# Nanobody mutations against a Thermotoga YvlB domain

The target is the YvlB N-terminal domain-containing protein from Thermotoga sp.

Target sequence: MKNEEIMKILKMIEDHKISAQEGMELIDSLEMQKEKKENVKKVLKIMVFDKQKSQRAADITIPFKLATLAFKFIPQDALKEMDKEGMSREDLLEMLKSTEIPDLLKVDTDQYHVEISIERV

Starting nanobody, numbered sequentially along the chain: QVQLVESGGGLVQAGGSLRLSCAASGRTSSAYSMAWFRQAPGKEREFVAAVTPLNRTNYADSVKGRFTISRDNAKNTVFLQMNSLKPEDTAVYYCAAFTYIRRRLSPEDADYWGQGTQVTVSS

Modelled complex:
Amino acid sequence: MKNEEIMKILKMIEDHKISAQEGMELIDSLEMQKEKKENVKKVLKIMVFDKQKSQRAADITIPFKLATLAFKFIPQDALKEMDKEGMSREDLLEMLKSTEIPDLLKVDTDQYHVEISIERV
Amino acid sequence: QVQLVESGGGLVQAGGSLRLSCAASGRTSSAYSMAWFRQAPGKEREFVAAVTPLNRTNYADSVKGRFTISRDNAKNTVFLQMNSLKPEDTAVYYCAAFTYIRRRLSPEDADYWGQGTQVTVSS
């Protein structure tokens, strides 16, 4: 992708057209653009629907790298009911570490409907 | 749309073993809870075993310790290893998929069903 551009910079250094320091600055500039372009953003979405109130108790979208913080926004009652249905807080944390994370998990409890998904933006 | 196809049923002597397979096609089944149910003649369809997307398993008391459910997400396949078979295990076994994670799974909540495979255990 940027190998051709990096090679041109390296050749300019080799040919003494620019200093090694100037070449480093040019390469760093190209890598900043590459990081922004290659930083495919993953987000974690959590929606908690309160069946009794017929409204959303939580509707959270955060960067995936901050995913462990998202669980603090899930109501404690919902977490307890999810645990009873076989999806504990430890299970959620383990899911985040797994390489086989499903794109969408749904948990149905007595009082809540919970959706947890990972989307790429 | 998910299609489920069971295989591996047959006739076996009491004390024997069978391994059932359920192949899923269509959209991925990795996000679903997968379950086995069975129906003996004249009886209602009953829960046998289930596995969640996080590989947590649950078994009916009547099969606990004898049956093992597992899944291979790469092959989109769920298995039921049945050991120490009894005549009471004779039934049509059905694979089912549930889009929601729930500890208690009833037939009414299944989103997809397979066609069933006959298991017959002789005395």

All structures and binding effects described here are inferred by computation, not observed in experiments.

## P53M/Y100F

Q: How does the nanobody fare with P53M in CDR2 and Y100F in CDR3?

A: It ranks about level with the starting design, which remains the incumbent. M53 rests against target L105, as proline did. Without tyrosine's hydroxyl, F100 keeps target K106 but loses D108 and H113, and binder R102 comes near the like-charged target K51. Either these changes matter little or they offset each other.

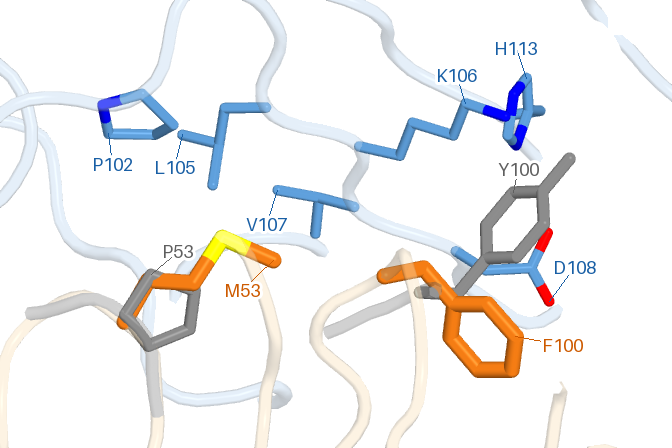
P53M and Y100F near target L105, K106, D108 and H113, with old side chains gray, new ones orange and target residues blue. These views use one predicted model apiece and draw its polar contacts as dashes; the discussion ignores those that don't recur across predictions.

## R56K

Q: What does R56K do in CDR2?

A: The modelled interaction is essentially unchanged, and the mutation is not kept. Lysine preserves arginine's salt bridge to D91, on a target helix, and adds a hydrogen bond to the backbone of target G86. Either positive side chain seems to suit this acidic partner.

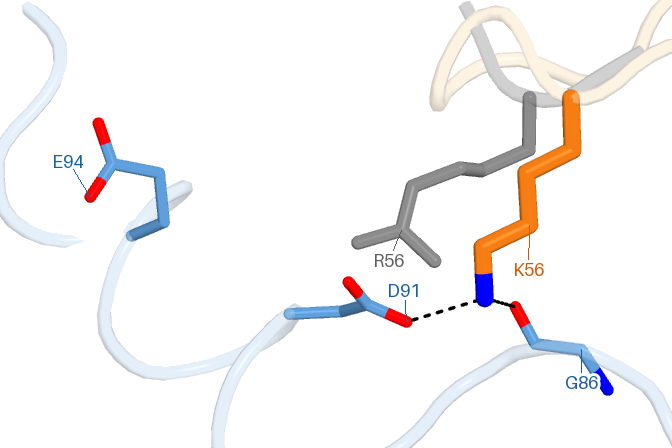
R56K beside target G86, D91 and E94.

## L54R/R56Y/Y100Q

Q: What follows from combining L54R and R56Y in CDR2 with Y100Q?

A: This mutant underperforms in silico and is dropped. It cannot be placed reliably on the target, so only the old contacts offer clues. Binder L54 lay against target M87, D91 and M95, a partly greasy patch that may suit arginine poorly. Tyrosine cannot replace the salt bridge to D91, and glutamine lacks the ring that met target K106, D108 and H113. Any of these could be responsible.

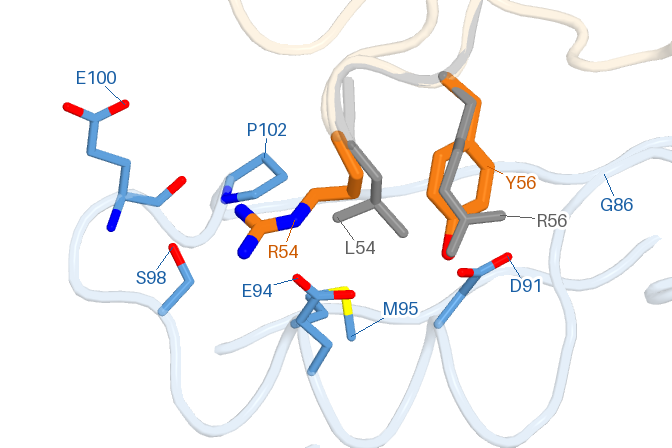
L54R and R56Y, laid onto the earlier design's pose, near target G86, D91 and M95.

## Y100P/R103V/R104K

Q: How does CDR3 respond to Y100P/R103V/R104K?

A: The mutant ranks worse, with no dependable binding geometry, so the incumbent stays. Binder R103 had hydrogen-bonded to target K84 and E85, while R104 only grazed E85. Proline removes the aromatic ring at binder position 100 and restricts the backbone, and valine is short and branched. Together they may distort the loop.

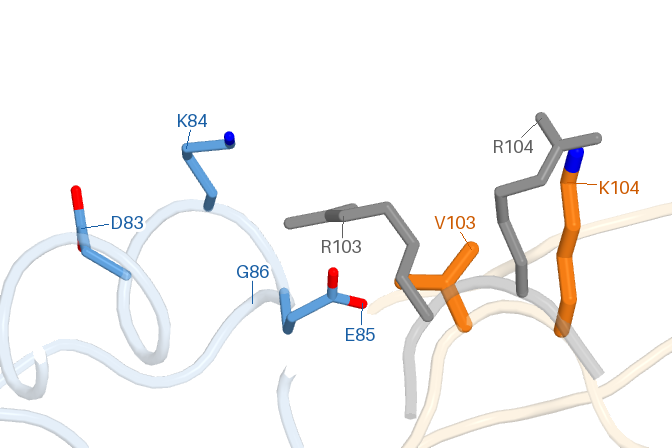
R103V and R104K near target D83, K84, E85 and G86.

## R103L/A110I

Q: What happens with R103L/A110I, both in CDR3?

A: The modelled interaction gets weaker, and neither mutation is kept. Leucine gives up arginine's charge and its ability to donate a side-chain hydrogen bond near target K84 and E85. Binder A110 had no lasting target contact, so a bulkier residue there might act through loop shape. With the mutant's placement uncertain, the cause stays open.

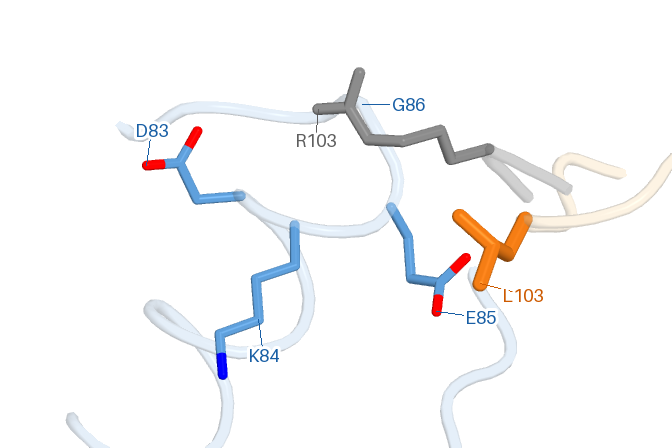
R103L beside target K84, E85 and G86.

## I101F/R102Y

Q: How do the aromatic CDR3 mutations I101F/R102Y perform?

A: They underperform in silico and are discarded, with no clear docking arrangement. Binder I101 sat against L105 and V107 of a target strand, its backbone hydrogen-bonded to K106 and D108. A larger ring could disturb that pairing, while R102Y removes the charge that formed a salt bridge with target D108.

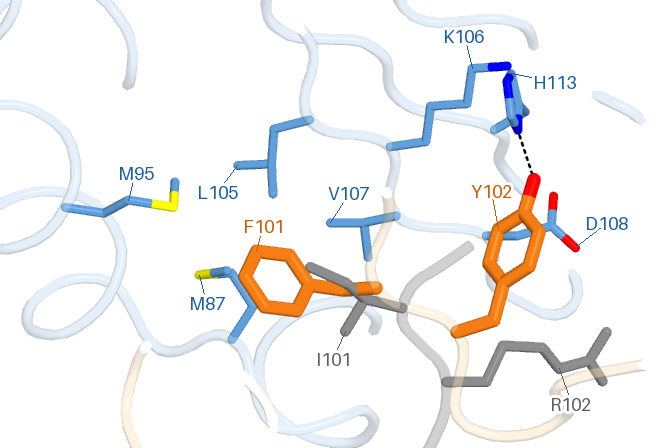
I101F and R102Y near target L105, K106, V107 and D108.

## P53W

Q: What is the effect of P53W in CDR2?

A: The modelled interaction gets stronger, and this mutant becomes the incumbent. Proline touched target L105, whereas tryptophan spreads across target M95, E100, I101 and P102 and hydrogen-bonds to the E100 backbone. Binder Y32 also settles against target M87, M95 and L105.

That appears to outweigh the losses: binder L54 leaves target M87, and binder I101 and R102 loosen their hold on target D108. Since the methionine tried earlier reached only L105, the broad ring and its hydrogen-bond donor probably offer more than greasiness alone.

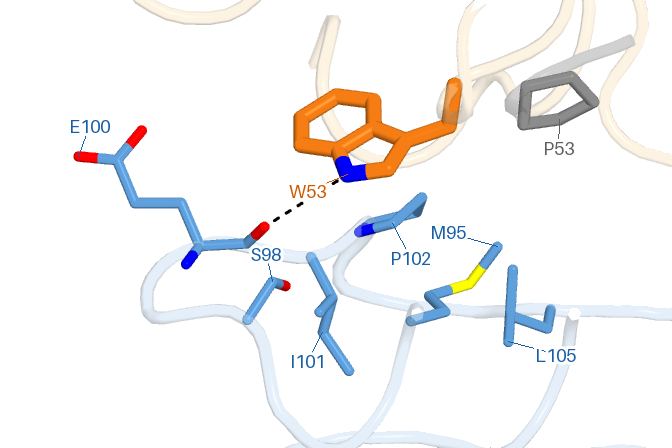
P53W among target M95, E100, I101, P102 and L105.

## S30E

Q: What does S30E in CDR1 do to the new incumbent?

A: The ranking holds steady, so the mutation is not adopted. Serine only brushed target P102, D103 and L104, and glutamate makes no persistent contact. A hydrogen bond appears between binder T99 and target K106 without an evident payoff. Position 30 seems peripheral.

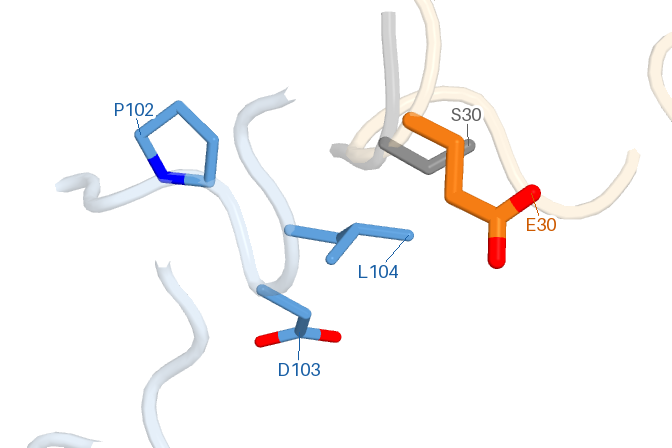
S30E near target P102, D103 and L104.

## T99Q/I101E

Q: Where does the CDR3 pair T99Q/I101E rank?

A: It ranks far worse and is rejected, with no trustworthy placement. Binder T99 only skimmed target K106, but I101 nestled against target M87, L105 and V107. Burying a negative charge among those hydrophobic side chains is the likelier problem, although the pair does not isolate it.

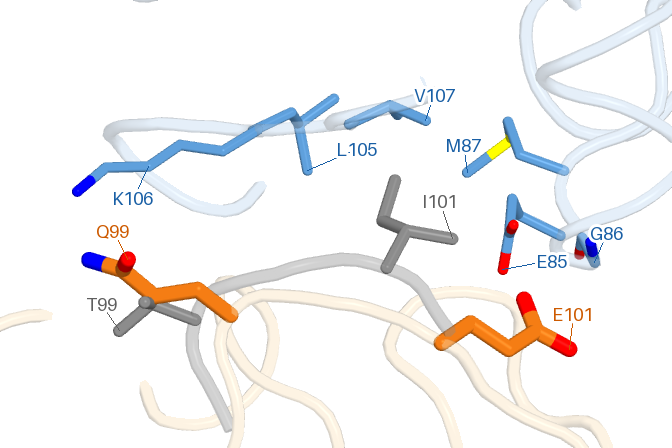
I101E and T99Q, laid onto the earlier design's pose, near target M87, L105, K106 and V107.

## I101L/R103N

Q: What comes of I101L/R103N in CDR3?

A: The modelled interaction gets much weaker, leaving the incumbent in place and the mutant's position unresolved. Leucine stays hydrophobic but lacks isoleucine's branch next to the backbone, which favors strand geometry and may help pairing with target K106. Asparagine may be too short to reach the backbone of target D83 and K84 as arginine did. Their effects cannot be separated.

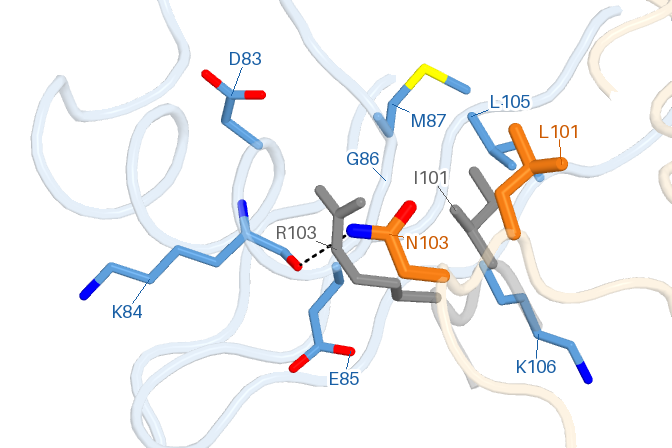
I101L and R103N near target D83, K84, M87, L105 and K106.

## S30E/Y32N/R104H

Q: How do S30E and Y32N in CDR1 fare together with R104H in CDR3?

A: The mutant ranks worse and is set aside. Binder N32 hydrogen-bonds to the backbone of target L104 and K106 and still touches L105, but loses tyrosine's contacts with M87 and M95. E30 stays clear of the target, and H104 just reaches target E85.

Elsewhere, binder L54 leaves target M95, binder Y100 leaves H113, and binder I101 leaves M87. CDR3 gains polar links to target E85, D108 and D110, but these apparently fail to make up for the lost hydrophobic contact.

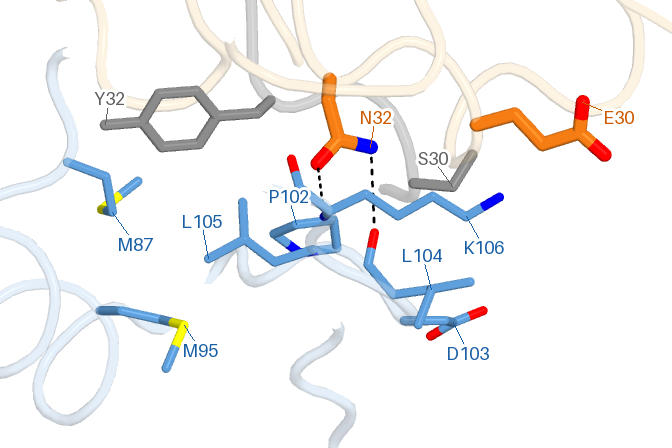
Y32N and S30E near target M87, M95, L104, L105 and K106.

## R102E/R103Y

Q: What is the result of R102E/R103Y in CDR3?

A: It underperforms badly in silico, yields no convincing complex and is not retained. Binder R102 only lightly touched target E85 in the incumbent, but reversing its charge near E85 and D108 could cause repulsion. Tyrosine may also fail to reproduce the hydrogen bonds from binder R103 to the backbone of target D83 and K84.

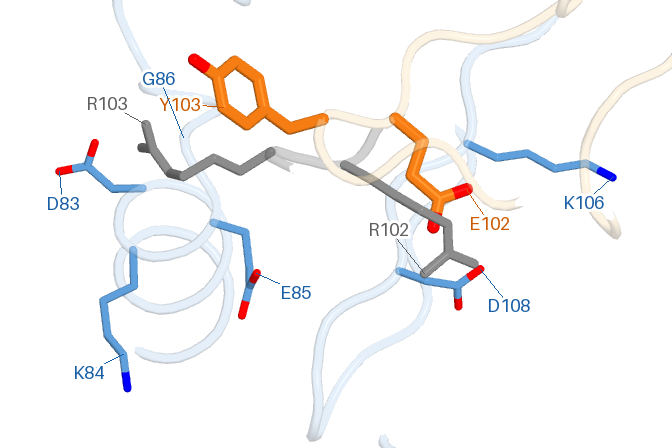
R102E and R103Y near target D83, K84, E85 and D108.

## S30E/R103L/R104H

Q: How does S30E/R103L/R104H compare with the incumbent?

A: It outperforms the incumbent in silico and replaces it. The nanobody shifts on the target. Binder L103 gives up arginine's hydrogen bonds to target D83 and K84, but lies against E85 and G86 and hydrogen-bonds to E85 through its backbone. R104 had no stable partner, whereas H104 leans on target K84 and E85 and hydrogen-bonds to E85 through both backbone and side chain. E30 again finds no partner.

Binder Y32 trades target M87 and M95 for a hydrogen bond to the target L104 backbone. Binder L54 regains M87 and leaves E94, and R56 meets G86. Each mutation has appeared before in a neutral or poorer mutant, so the gain may depend on L103 and H104 fitting together around E85.

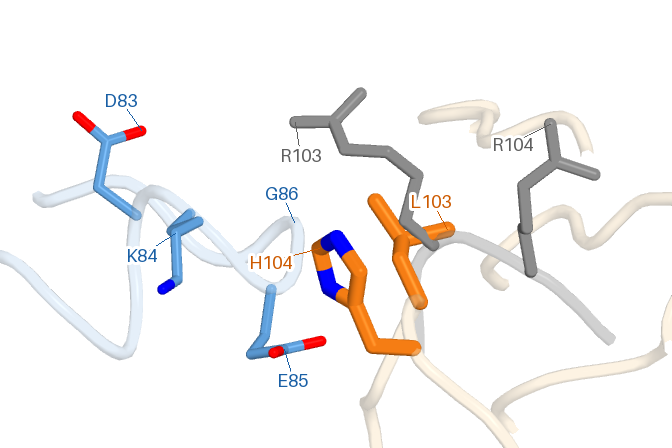
R103L and R104H beside target K84, E85 and G86.

## Y32Q/R102F/L103F

Q: What happens when Y32Q in CDR1 joins R102F/L103F in CDR3?

A: The ranking becomes far worse, no reliable pose emerges, and the incumbent stands. In the shifted arrangement, binder R102 forms salt bridges with target D108 and D110, which phenylalanine cannot do. Glutamine removes the ring that rested on target P102 and L105, and F103 may crowd target E85 and G86. All are plausible contributors.

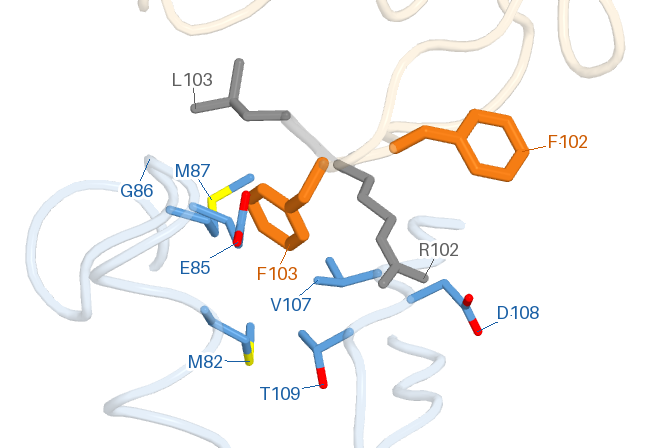
R102F and L103F near target E85, G86, D108 and T109.

## R56K/T99Q

Q: How does this incumbent respond to R56K in CDR2 with T99Q in CDR3?

A: The modelled interaction gets stronger, and both mutations are kept. Like arginine, K56 touches target G86 and forms a salt bridge with D91. Like threonine, Q99 only brushes target K106. These contacts do not explain the gain.

Indirect adjustments may: binder L54 now meets target M95 and R102 adds a salt bridge to target E85, although binder I101 loses M87. R56K alone was neutral in the starting design, and neither mutation is isolated here. That Q99 is tolerated strengthens the suspicion against I101E in the earlier pair.

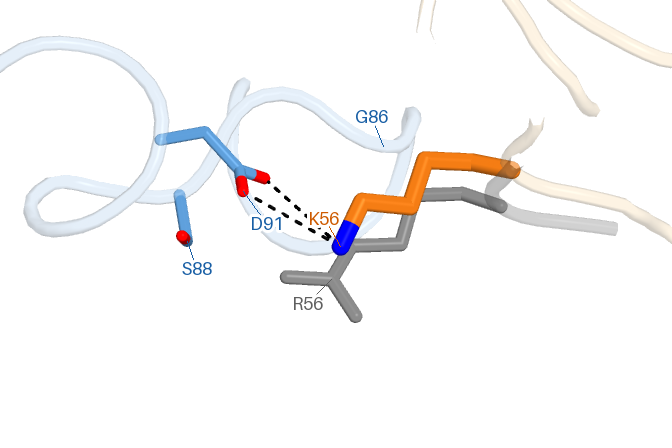
R56K beside target G86, S88 and D91.

## The resulting design

The best design overall carries S30E/P53W/R56K/T99Q/R103L/R104H. It ranks far better than the start, with moderate confidence in its predicted interface.

Final sequence: QVQLVESGGGLVQAGGSLRLSCAASGRTSEAYSMAWFRQAPGKEREFVAAVTWLNKTNYADSVKGRFTISRDNAKNTVFLQMNSLKPEDTAVYYCAAFQYIRLHLSPEDADYWGQGTQVTVSS

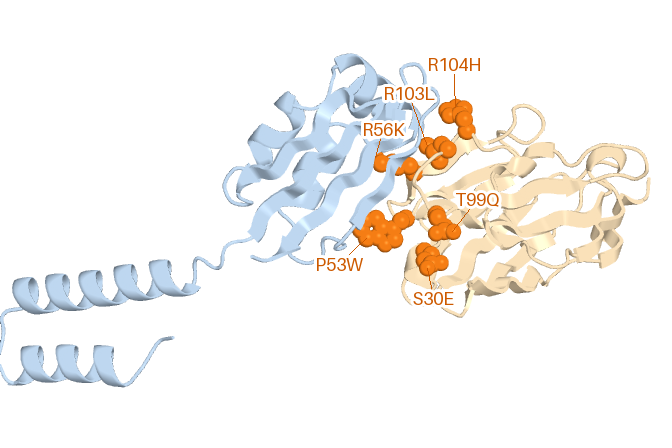
The final complex, with the target pale blue, the binder pale orange and side chains that differ from the start as orange spheres.

## What this target wants from a binder

The predictions favor hydrophobic cover for the target's M87, M95 and P102. Binder position 53 suits a broad tryptophan ring, the only mutation to improve the ranking on its own, with leucine alongside at 54. Binder Y32 adds a hydrogen bond to the backbone of target L104.

Along the target strand, they favor an aromatic residue at binder position 100 and isoleucine at 101, which lies against L105 and V107 and pairs its backbone with K106 and D108. The acidic target residues call for positive partners: lysine or arginine at binder position 56 for D91, and arginine at 102 for E85, D108 and D110. Leucine at 103 with histidine at 104 suits the target surface around K84 and E85. Binder positions 30 and 99 make little direct contact.

The predictions argue against charge or extra bulk at binder position 101, losing the positive charge at 56 or 102, aromatic rings at 103, and smaller polar replacements for Y32. These warnings all come from combined mutations, so each is tentative.